The target is a bacteriophage protein with this sequence: MSTIVYGILSESGLVALRGEPVEIENNAGMTFGIHCNARKRPDDEQRFVVTNIETGMRAGWGATRDAAIASARQRVRDAIKRGTLARTLEAGIKTRDEILTRRDNAVMEGAA

The starting minibinder has this sequence: MSRRERFARWIRRILRRNPQDFDVIMEIMDILSEYNIEDYEDGEKIDADDDEFDEIEDEILEAL

A model of the two together, with the target as the first chain:
Amino acid sequence: MSTIVYGILSESGLVALRGEPVEIENNAGMTFGIHCNARKRPDDEQRFVVTNIETGMRAGWGATRDAAIASARQRVRDAIKRGTLARTLEAGIKTRDEILTRRDNAVMEGAA
Amino acid sequence: MSRRERFARWIRRILRRNPQDFDVIMEIMDILSEYNIEDYEDGEKIDADDDEFDEIEDEILEAL
Repeated sequence: MSTIVYGILSESGLVALRGEPVEIENNAGMTFGIHCNARKRPDDEQRFVVTNIETGMRAGWGATRDAAIASARQRVRDAIKRGTLARTLEAGIKTRDEILTRRDNAVMEGAA
Repeated sequence: MSRRERFARWIRRILRRNPQDFDVIMEIMDILSEYNIEDYEDGEKIDADDDEFDEIEDEILEAL
């Protein structure tokens, strides 16, 4: 079992965390990590979170590792079936870039 | 600003306000696809009427 480091996207930008790689079959070259949110109660429905590493965005979640992975697989499978996975990834990357740009501008103004 | 341009800007704002939810973005893209909206960022390319915009916005808000 290996550990990887990746960023999760927030209003503050990308926040680094440690998780584990998860293979989720897809046609867009997406990669995924899973981590446990220790701040959540053990039975919380969002205790485990699967993240798309390219965007830093949550792709699935669940109260267990298996539930979180199944959640992400189903959402990815549905997007593949509807032909929307690639445009979803593109939208996520553009959204990430917009957040990071707005954050950088706000930091620059605050520093001045 | 036209209804279409306001809708395009609203979509971008919704996406920015939900930055941690790739699954929400997936659902929003699915809703837009149901209304044949492929390029949601360009109001000139969005072919919908006011009633459809209201329906899409309601569906998206329920998905959040």

All structures and binding changes described here are computational predictions, not experimental observations.

## Trial 1: R12K, P19W, Q20W

Binder R12 forms a salt bridge with target E98, P19 rests on target L9, S10 and I99, and Q20 shares a backbone hydrogen bond with target R58. With these changes, the complex is predicted to form about as readily, and the starting design is kept. K12 only grazes E98, while both tryptophans preserve the old contacts and W20 adds L9. The loop appears to have room for bulk.

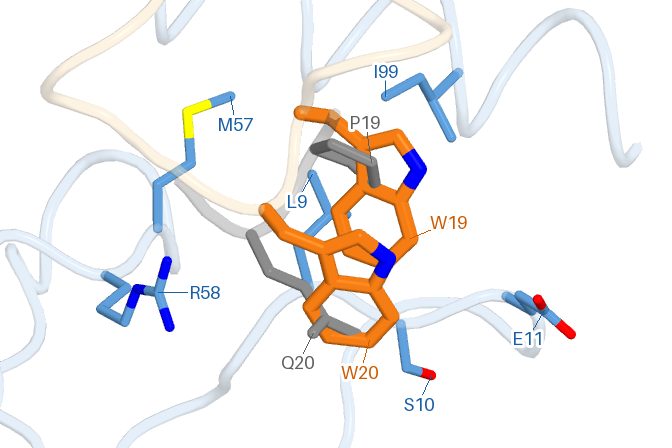
P19W and Q20W near target L9, S10, R58 and I99, with old side chains gray, new ones orange and target residues blue. Dashes in these pictures mark polar contacts in a single prediction; the text goes by what most predictions agree on, which may be fewer bonds.

## Trial 2: R16W, F22N, D23R

Binder R16 pairs with target E98 and touches target R102, F22 lies against target M30, M57, T88 and L89, and D23 pairs with target R75. Predicted affinity is far lower than for the starting design. No reliable bound structure emerges. Plausibly, N22 is too polar for its surroundings and R23 repels R75.

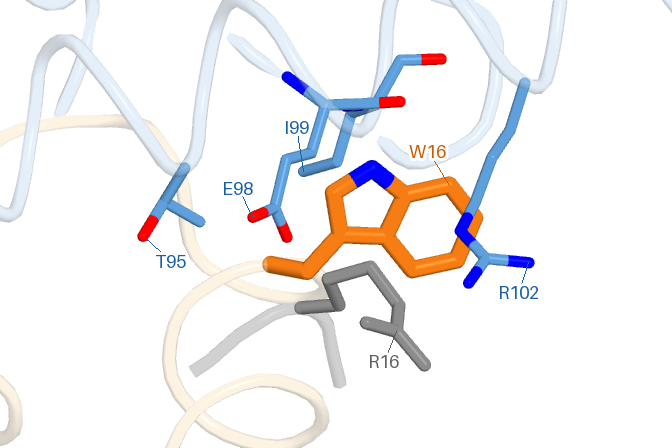
R16W overlaid on the earlier design's pose, near target E98, I99 and R102.

## Trial 3: D23E, I37S

Binder D23 pairs with target R75, and the I37 backbone hydrogen-bonds to target R87. The variant is expected to be a far poorer binder than the starting design. Its placement is uncertain, and the old contacts do not explain the loss: E23 keeps the charge and S37 the backbone.

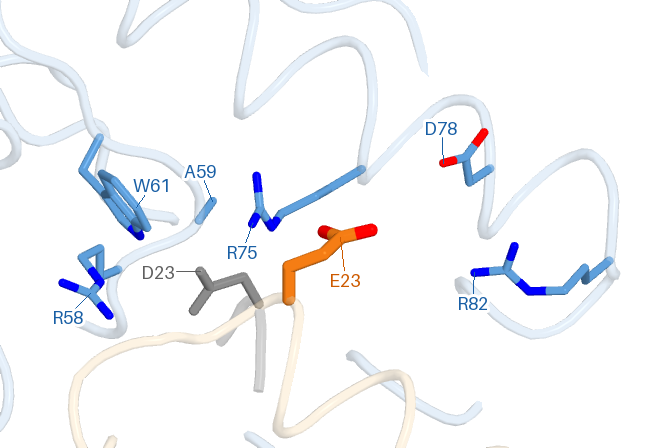
D23E overlaid on the earlier design's pose, near target R75, D78 and R82.

## Trial 4: P19A, I25L

Binder P19 touches target L9, S10 and I99, while I25, in helix 2, touches target M57 and T88. Predicted binding is sharply up, and this becomes the best design so far. A19 retains only L9, L25 adds target A91, and binder F22 gains target L85. Leucine's shape or a less constrained loop may seat the helix better.

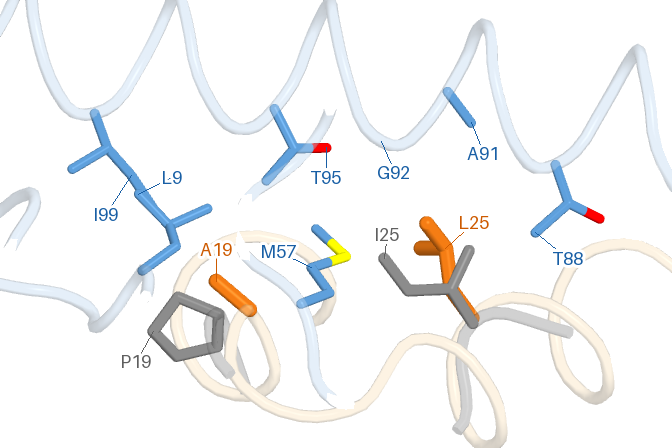
P19A and I25L near target L9, M57, T88 and A91.

## Trial 5: A19I, L25M, E38A

Binder A19 touches target L9, L25 touches target M57, T88 and A91, and the E38 backbone bonds to target R87. After these changes, the complex is predicted to form far less readily than with the best design so far. The binder cannot be placed reliably, leaving the cause unclear.

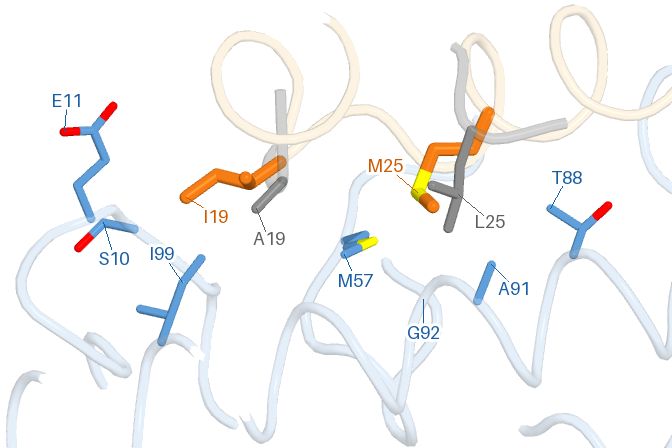
A19I and L25M near target S10, M57, T88 and A91.

## Trial 6: D21E, L25F

Binder D21 forms a salt bridge with target R58, and L25 sits against target M57, T88 and A91. Computed affinity is lower than for the best design so far. E21 keeps the bridge, but F25 trades T88 for target G92 and T95. Binder R16 loses target E98 and A19 loses target L9, suggesting that the ring displaces the binder.

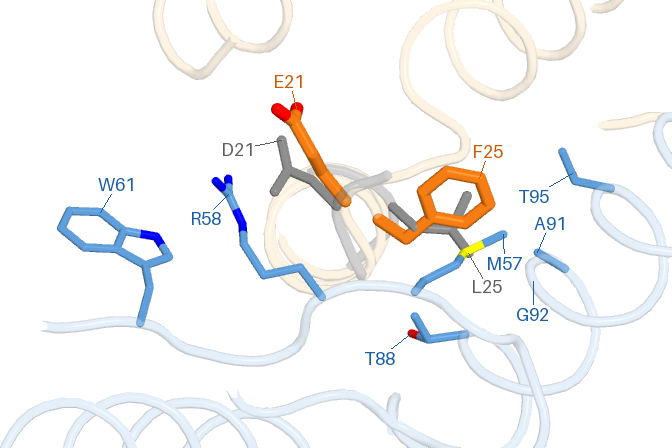
L25F and D21E near target M57, R58, G92 and T95.

## Trial 7: A19S, L25E, M29G

Binder A19 touches target L9, while L25 and M29 together cover target M57, R87, T88 and A91. The variant is predicted to be a much poorer binder and has no dependable pose. Placing a charge on this largely nonpolar patch is probably costly, and glycine may both remove packing and loosen the helix.

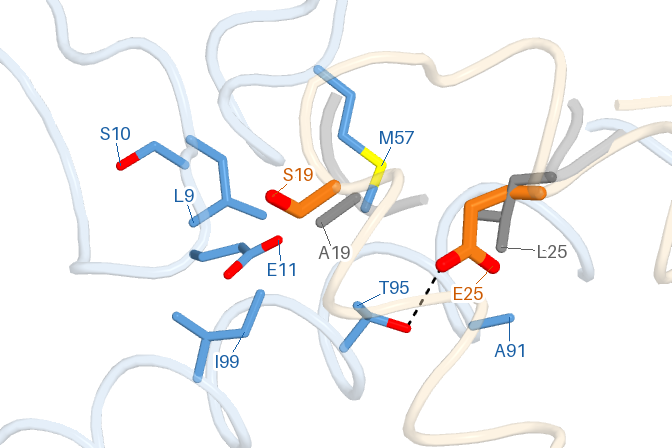
L25E and A19S near target L9, M57, A91 and T95.

## Trial 8: D21Q, F22V

Binder D21 pairs with target R58, and F22 nestles among target M30, M57, L85, T88 and L89. Modelled binding is steeply down, and the bound arrangement is unresolved. Glutamine cannot form the salt bridge, and valine may be too short to replace the ring.

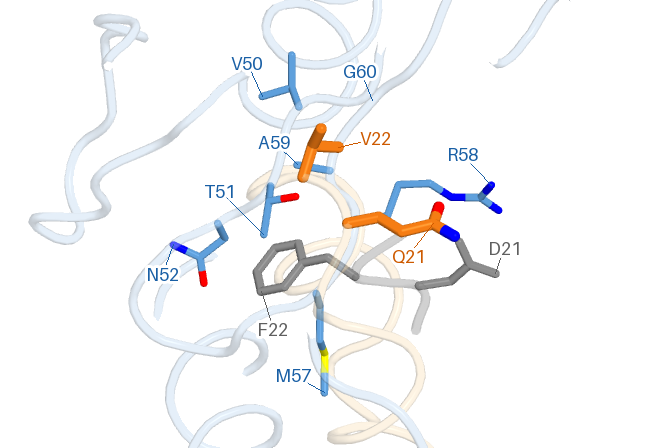
F22V and D21Q overlaid on the earlier design's pose, near target N52, M57, R58 and A59.

## Trial 9: F22L, D30A, E38R

Binder F22 occupies the patch around target M57, D30 pairs with target R82, and the E38 backbone bonds to target R87. The complex is predicted to form more readily, and all three changes carry forward. L22 touches target N52, M57, A59 and T88 and keeps the backbone bond to target R58. A30 still touches R82, R38 still bonds to R87, and binder M26 gains target V76, although A19 and L25 lose some packing. Helix 2 may fit better overall.

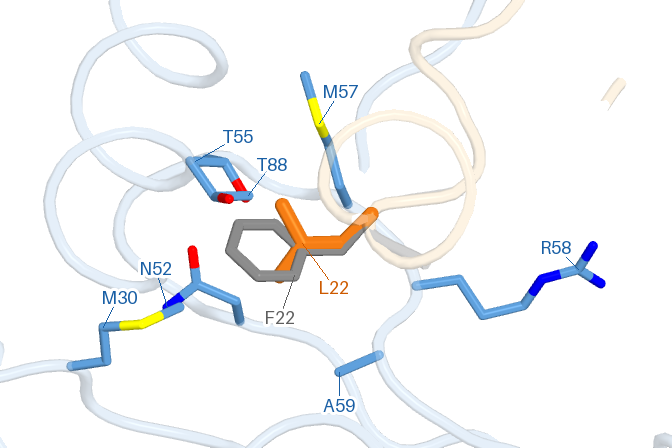
F22L near target N52, M57, A59 and T88.

## Trial 10: R12E, A19Y

Binder R12 pairs with target E98, while A19 now only skims the target. Predicted affinity is far below that of the best design so far. Y19 reaches target L9, S10, E11 and I99, but E12 puts a negative charge beside E98. Repulsion may outweigh the added packing.

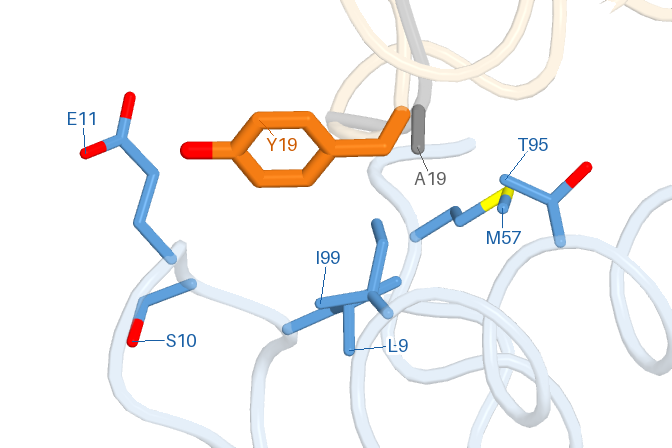
A19Y near target L9, S10, E11 and I99.

## Trial 11: E27K, E41D

Binder E27 and E41 form salt bridges with target R82 and K94, respectively. The variant is expected to be a better binder and becomes the best design so far. K27 makes no lasting contact, and D41 keeps its bridge. Binder A19 regains target L9 and L25 regains target T88 and A91, so the benefit may be indirect.

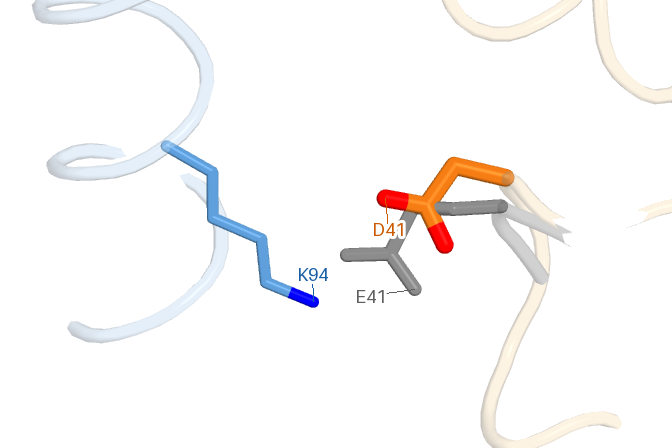
E41D beside target K94.

## Trial 12: R16N, Y40A

Binder R16 pairs with target E98 and lies along target I99 and R102, while Y40 touches target A91. Predicted binding is sharply down. N16 hydrogen-bonds to E98 and R102, A40 has no stable contact, and binder A19, L25 and M26 lose some packing. The new bonds, even with extra contacts from binder R12, apparently cannot replace the lost packing and salt bridge.

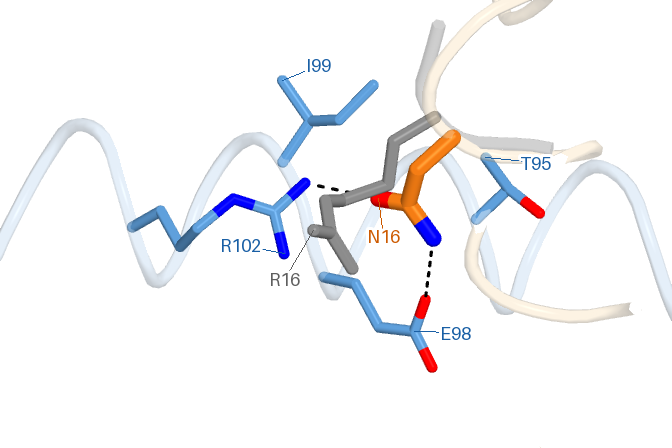
R16N near target E98, I99 and R102.

## Trial 13: R12H, L32D, D41E

Binder R12 and D41 pair with target E98 and K94, respectively, and L32 grazes target R87. With these changes, the complex is predicted to form far less readily, and its geometry is uncertain. Histidine probably gives up the salt bridge, and aspartate may destabilize helix 2.

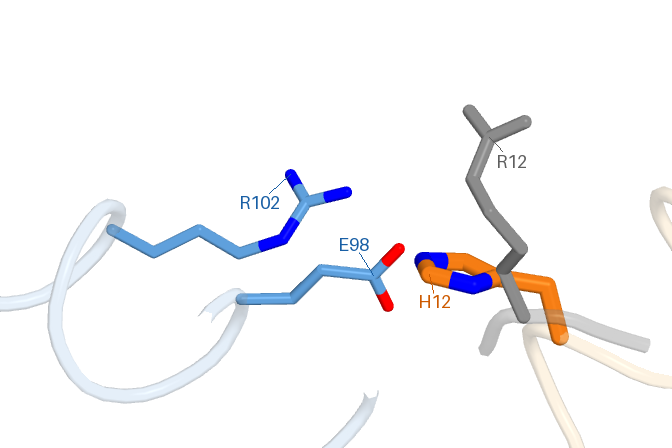
R12H near target E98 and R102.

## Trial 14: R16W, R17M, D23N

Binder R16 and D23 pair with target E98 and R75, respectively, and R17 brushes target E11. Computed affinity is lower than for the best design so far. W16 and N23 preserve packing without the salt bridges, M17 has no steady partner, and binder A19 and L25 lose contacts. Bulk seems an incomplete substitute for charge pairing here.

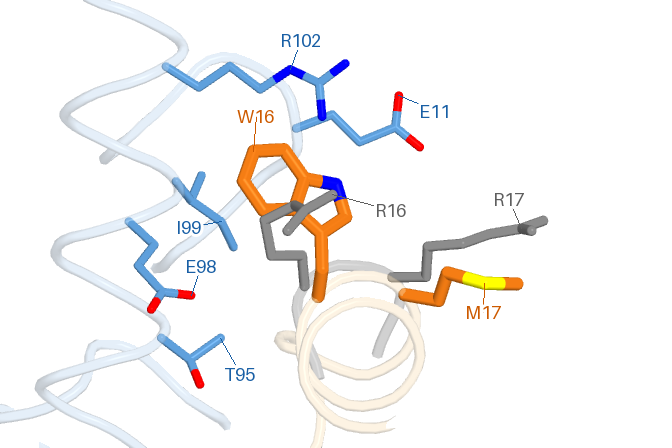
R16W and R17M near target E11, E98, I99 and R102.

## Trial 15: Q20E, S33E, F53L

The backbone of binder Q20 bonds to target R58, S33 hydrogen-bonds to target R87, and F53 has no persistent target contact. The variant is predicted to be a better binder, and its changes carry forward. E20 keeps the backbone bond and L53 stays unengaged, while E33 touches target T84 and forms a salt bridge with R87. That bridge may help, though its effect is not isolated. Binder L22 and M26 lose target T88.

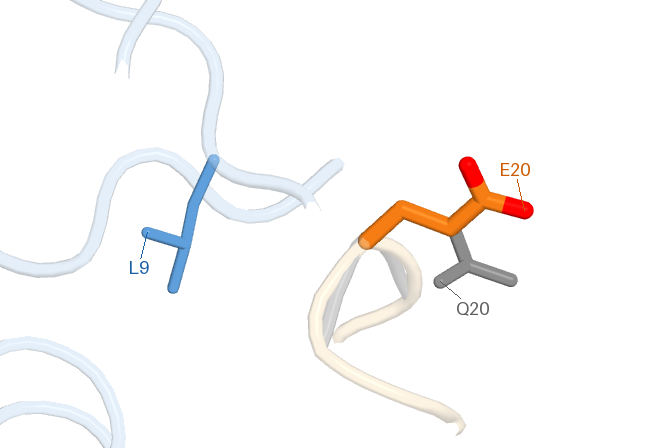
Q20E near target L9.

## Trial 16: R12G, L15F, R16A

Binder R12 and L15 only graze target E98 and T95, whereas R16 pairs with E98 and touches target I99 and R102. Modelled binding is far down from the best design so far. F15 rests on T95, but G12 and A16 contribute little, and binder I37 loses its bond to target R87. Removing both arginines probably loosens the hold of helix 1.

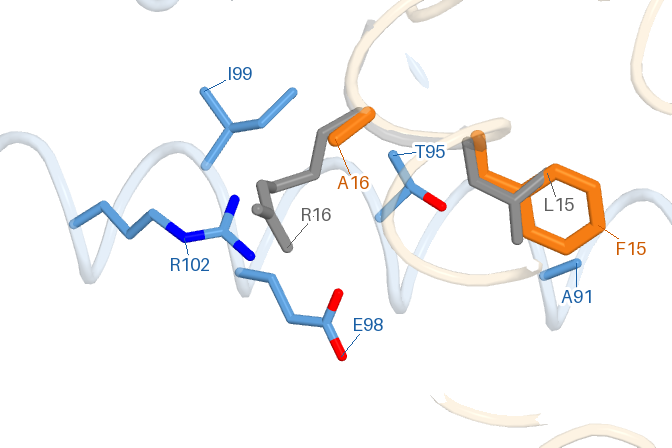
R16A and L15F near target T95, E98, I99 and R102.

## Trial 17: D23N, L25P, E33K

Binder D23 and E33 pair with target R75 and R87, respectively, and L25 touches target M57, T88 and A91. The complex is predicted to form about as readily, and the changes are not kept. Both salt bridges vanish, but N23 still touches R75, P25 retains M57 and T88, and K33 hydrogen-bonds to the backbone of target R82. New packing by binder L15, A19 and L22 may compensate. Proline is perhaps tolerated because it sits near the start of the helix.

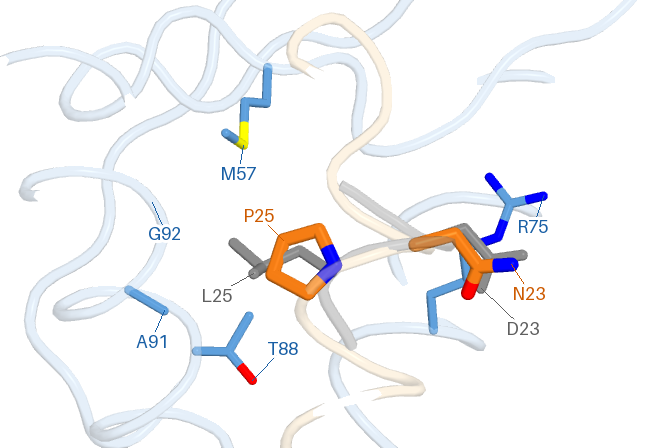
L25P and D23N near target M57, R75 and T88.

## Trial 18: E20Q, L25S, M26K

The backbone of binder E20 bonds to target R58, L25 covers target M57, T88 and A91, and M26 covers target R75, V76 and A79. Predicted affinity is far lower, with no trustworthy bound structure. Serine probably sacrifices nonpolar packing, and lysine may be repelled by R75.

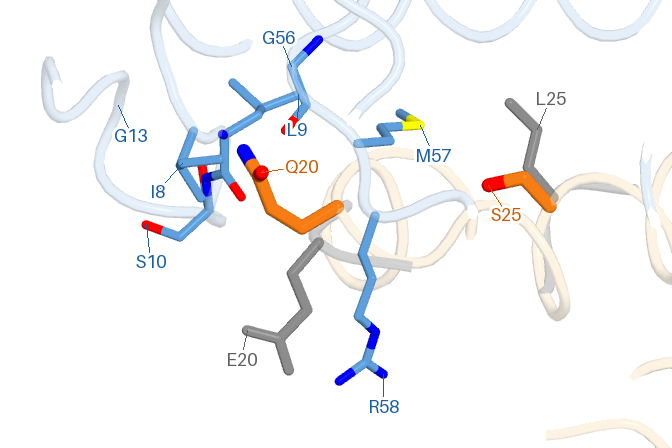
E20Q and L25S overlaid on the earlier design's pose, with target L9, S10, M57 and R58.

## Trial 19: D21Y, I37V

Binder D21 pairs with target R58, and the I37 backbone bonds to target R87. The variant is expected to bind on par with the best design so far, which stays in place. Y21 hydrogen-bonds to R58 and leans on it and target W61, V37 keeps the backbone bond, and binder Y40 loses target A91. Binder E20 takes over the R58 salt bridge, which may offset the loss of D21.

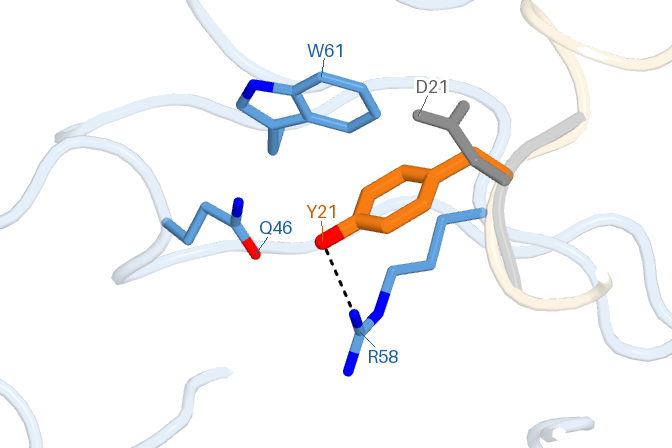
D21Y near target Q46, R58 and W61.

## The final design and what the target favors

The best design overall comes from trial 15 and is predicted to bind far better than the start, with a confidently modelled interface. It carries P19A, Q20E, F22L, I25L, E27K, D30A, S33E, E38R, E41D and F53L.

Final sequence: MSRRERFARWIRRILRRNAEDLDVLMKIMAILEEYNIRDYDDGEKIDADDDELDEIEDEILEAL

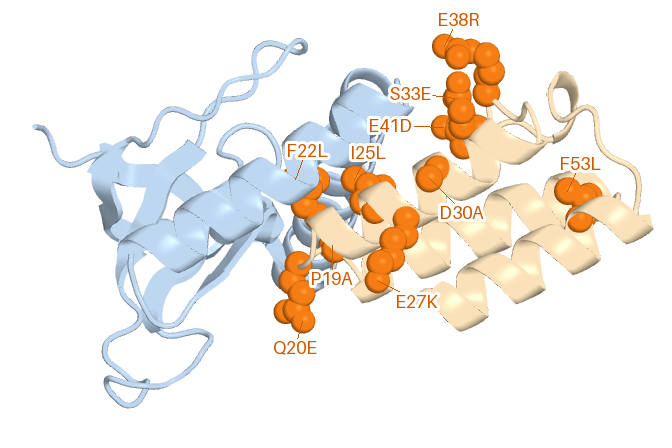
The final complex, with the target pale blue, the binder pale orange and side chains that differ from the start as orange spheres.

Because every trial combines changes, preferences at single positions are inferences. The predictions favor a nonpolar face on binder helix 2: L22 against target M57 and A59, L25 and M29 against target T88 and A91, and M26 against target R75, V76 and A79. Binder Y40 extends this packing. Backbone hydrogen bonds flank the face, from binder positions 20 and 22 to target R58 and from 37 and 38 to target R87.

Around this core, the predictions favor arginine at binder position 16, where it supplies both long-chain packing and a salt bridge to target E98, and a positive side chain at 12. Acidic residues at binder 21, 23, 33 and 41 complement target R58, R75, R87 and K94, respectively, although the first three appear replaceable when other contacts compensate.

The predictions argue against combinations that put polar or charged side chains at binder 22, 25 or 26, shrink 22 to valine or 29 to glycine, place an aromatic ring at 25, replace R16, or set an acid at 12 beside target E98.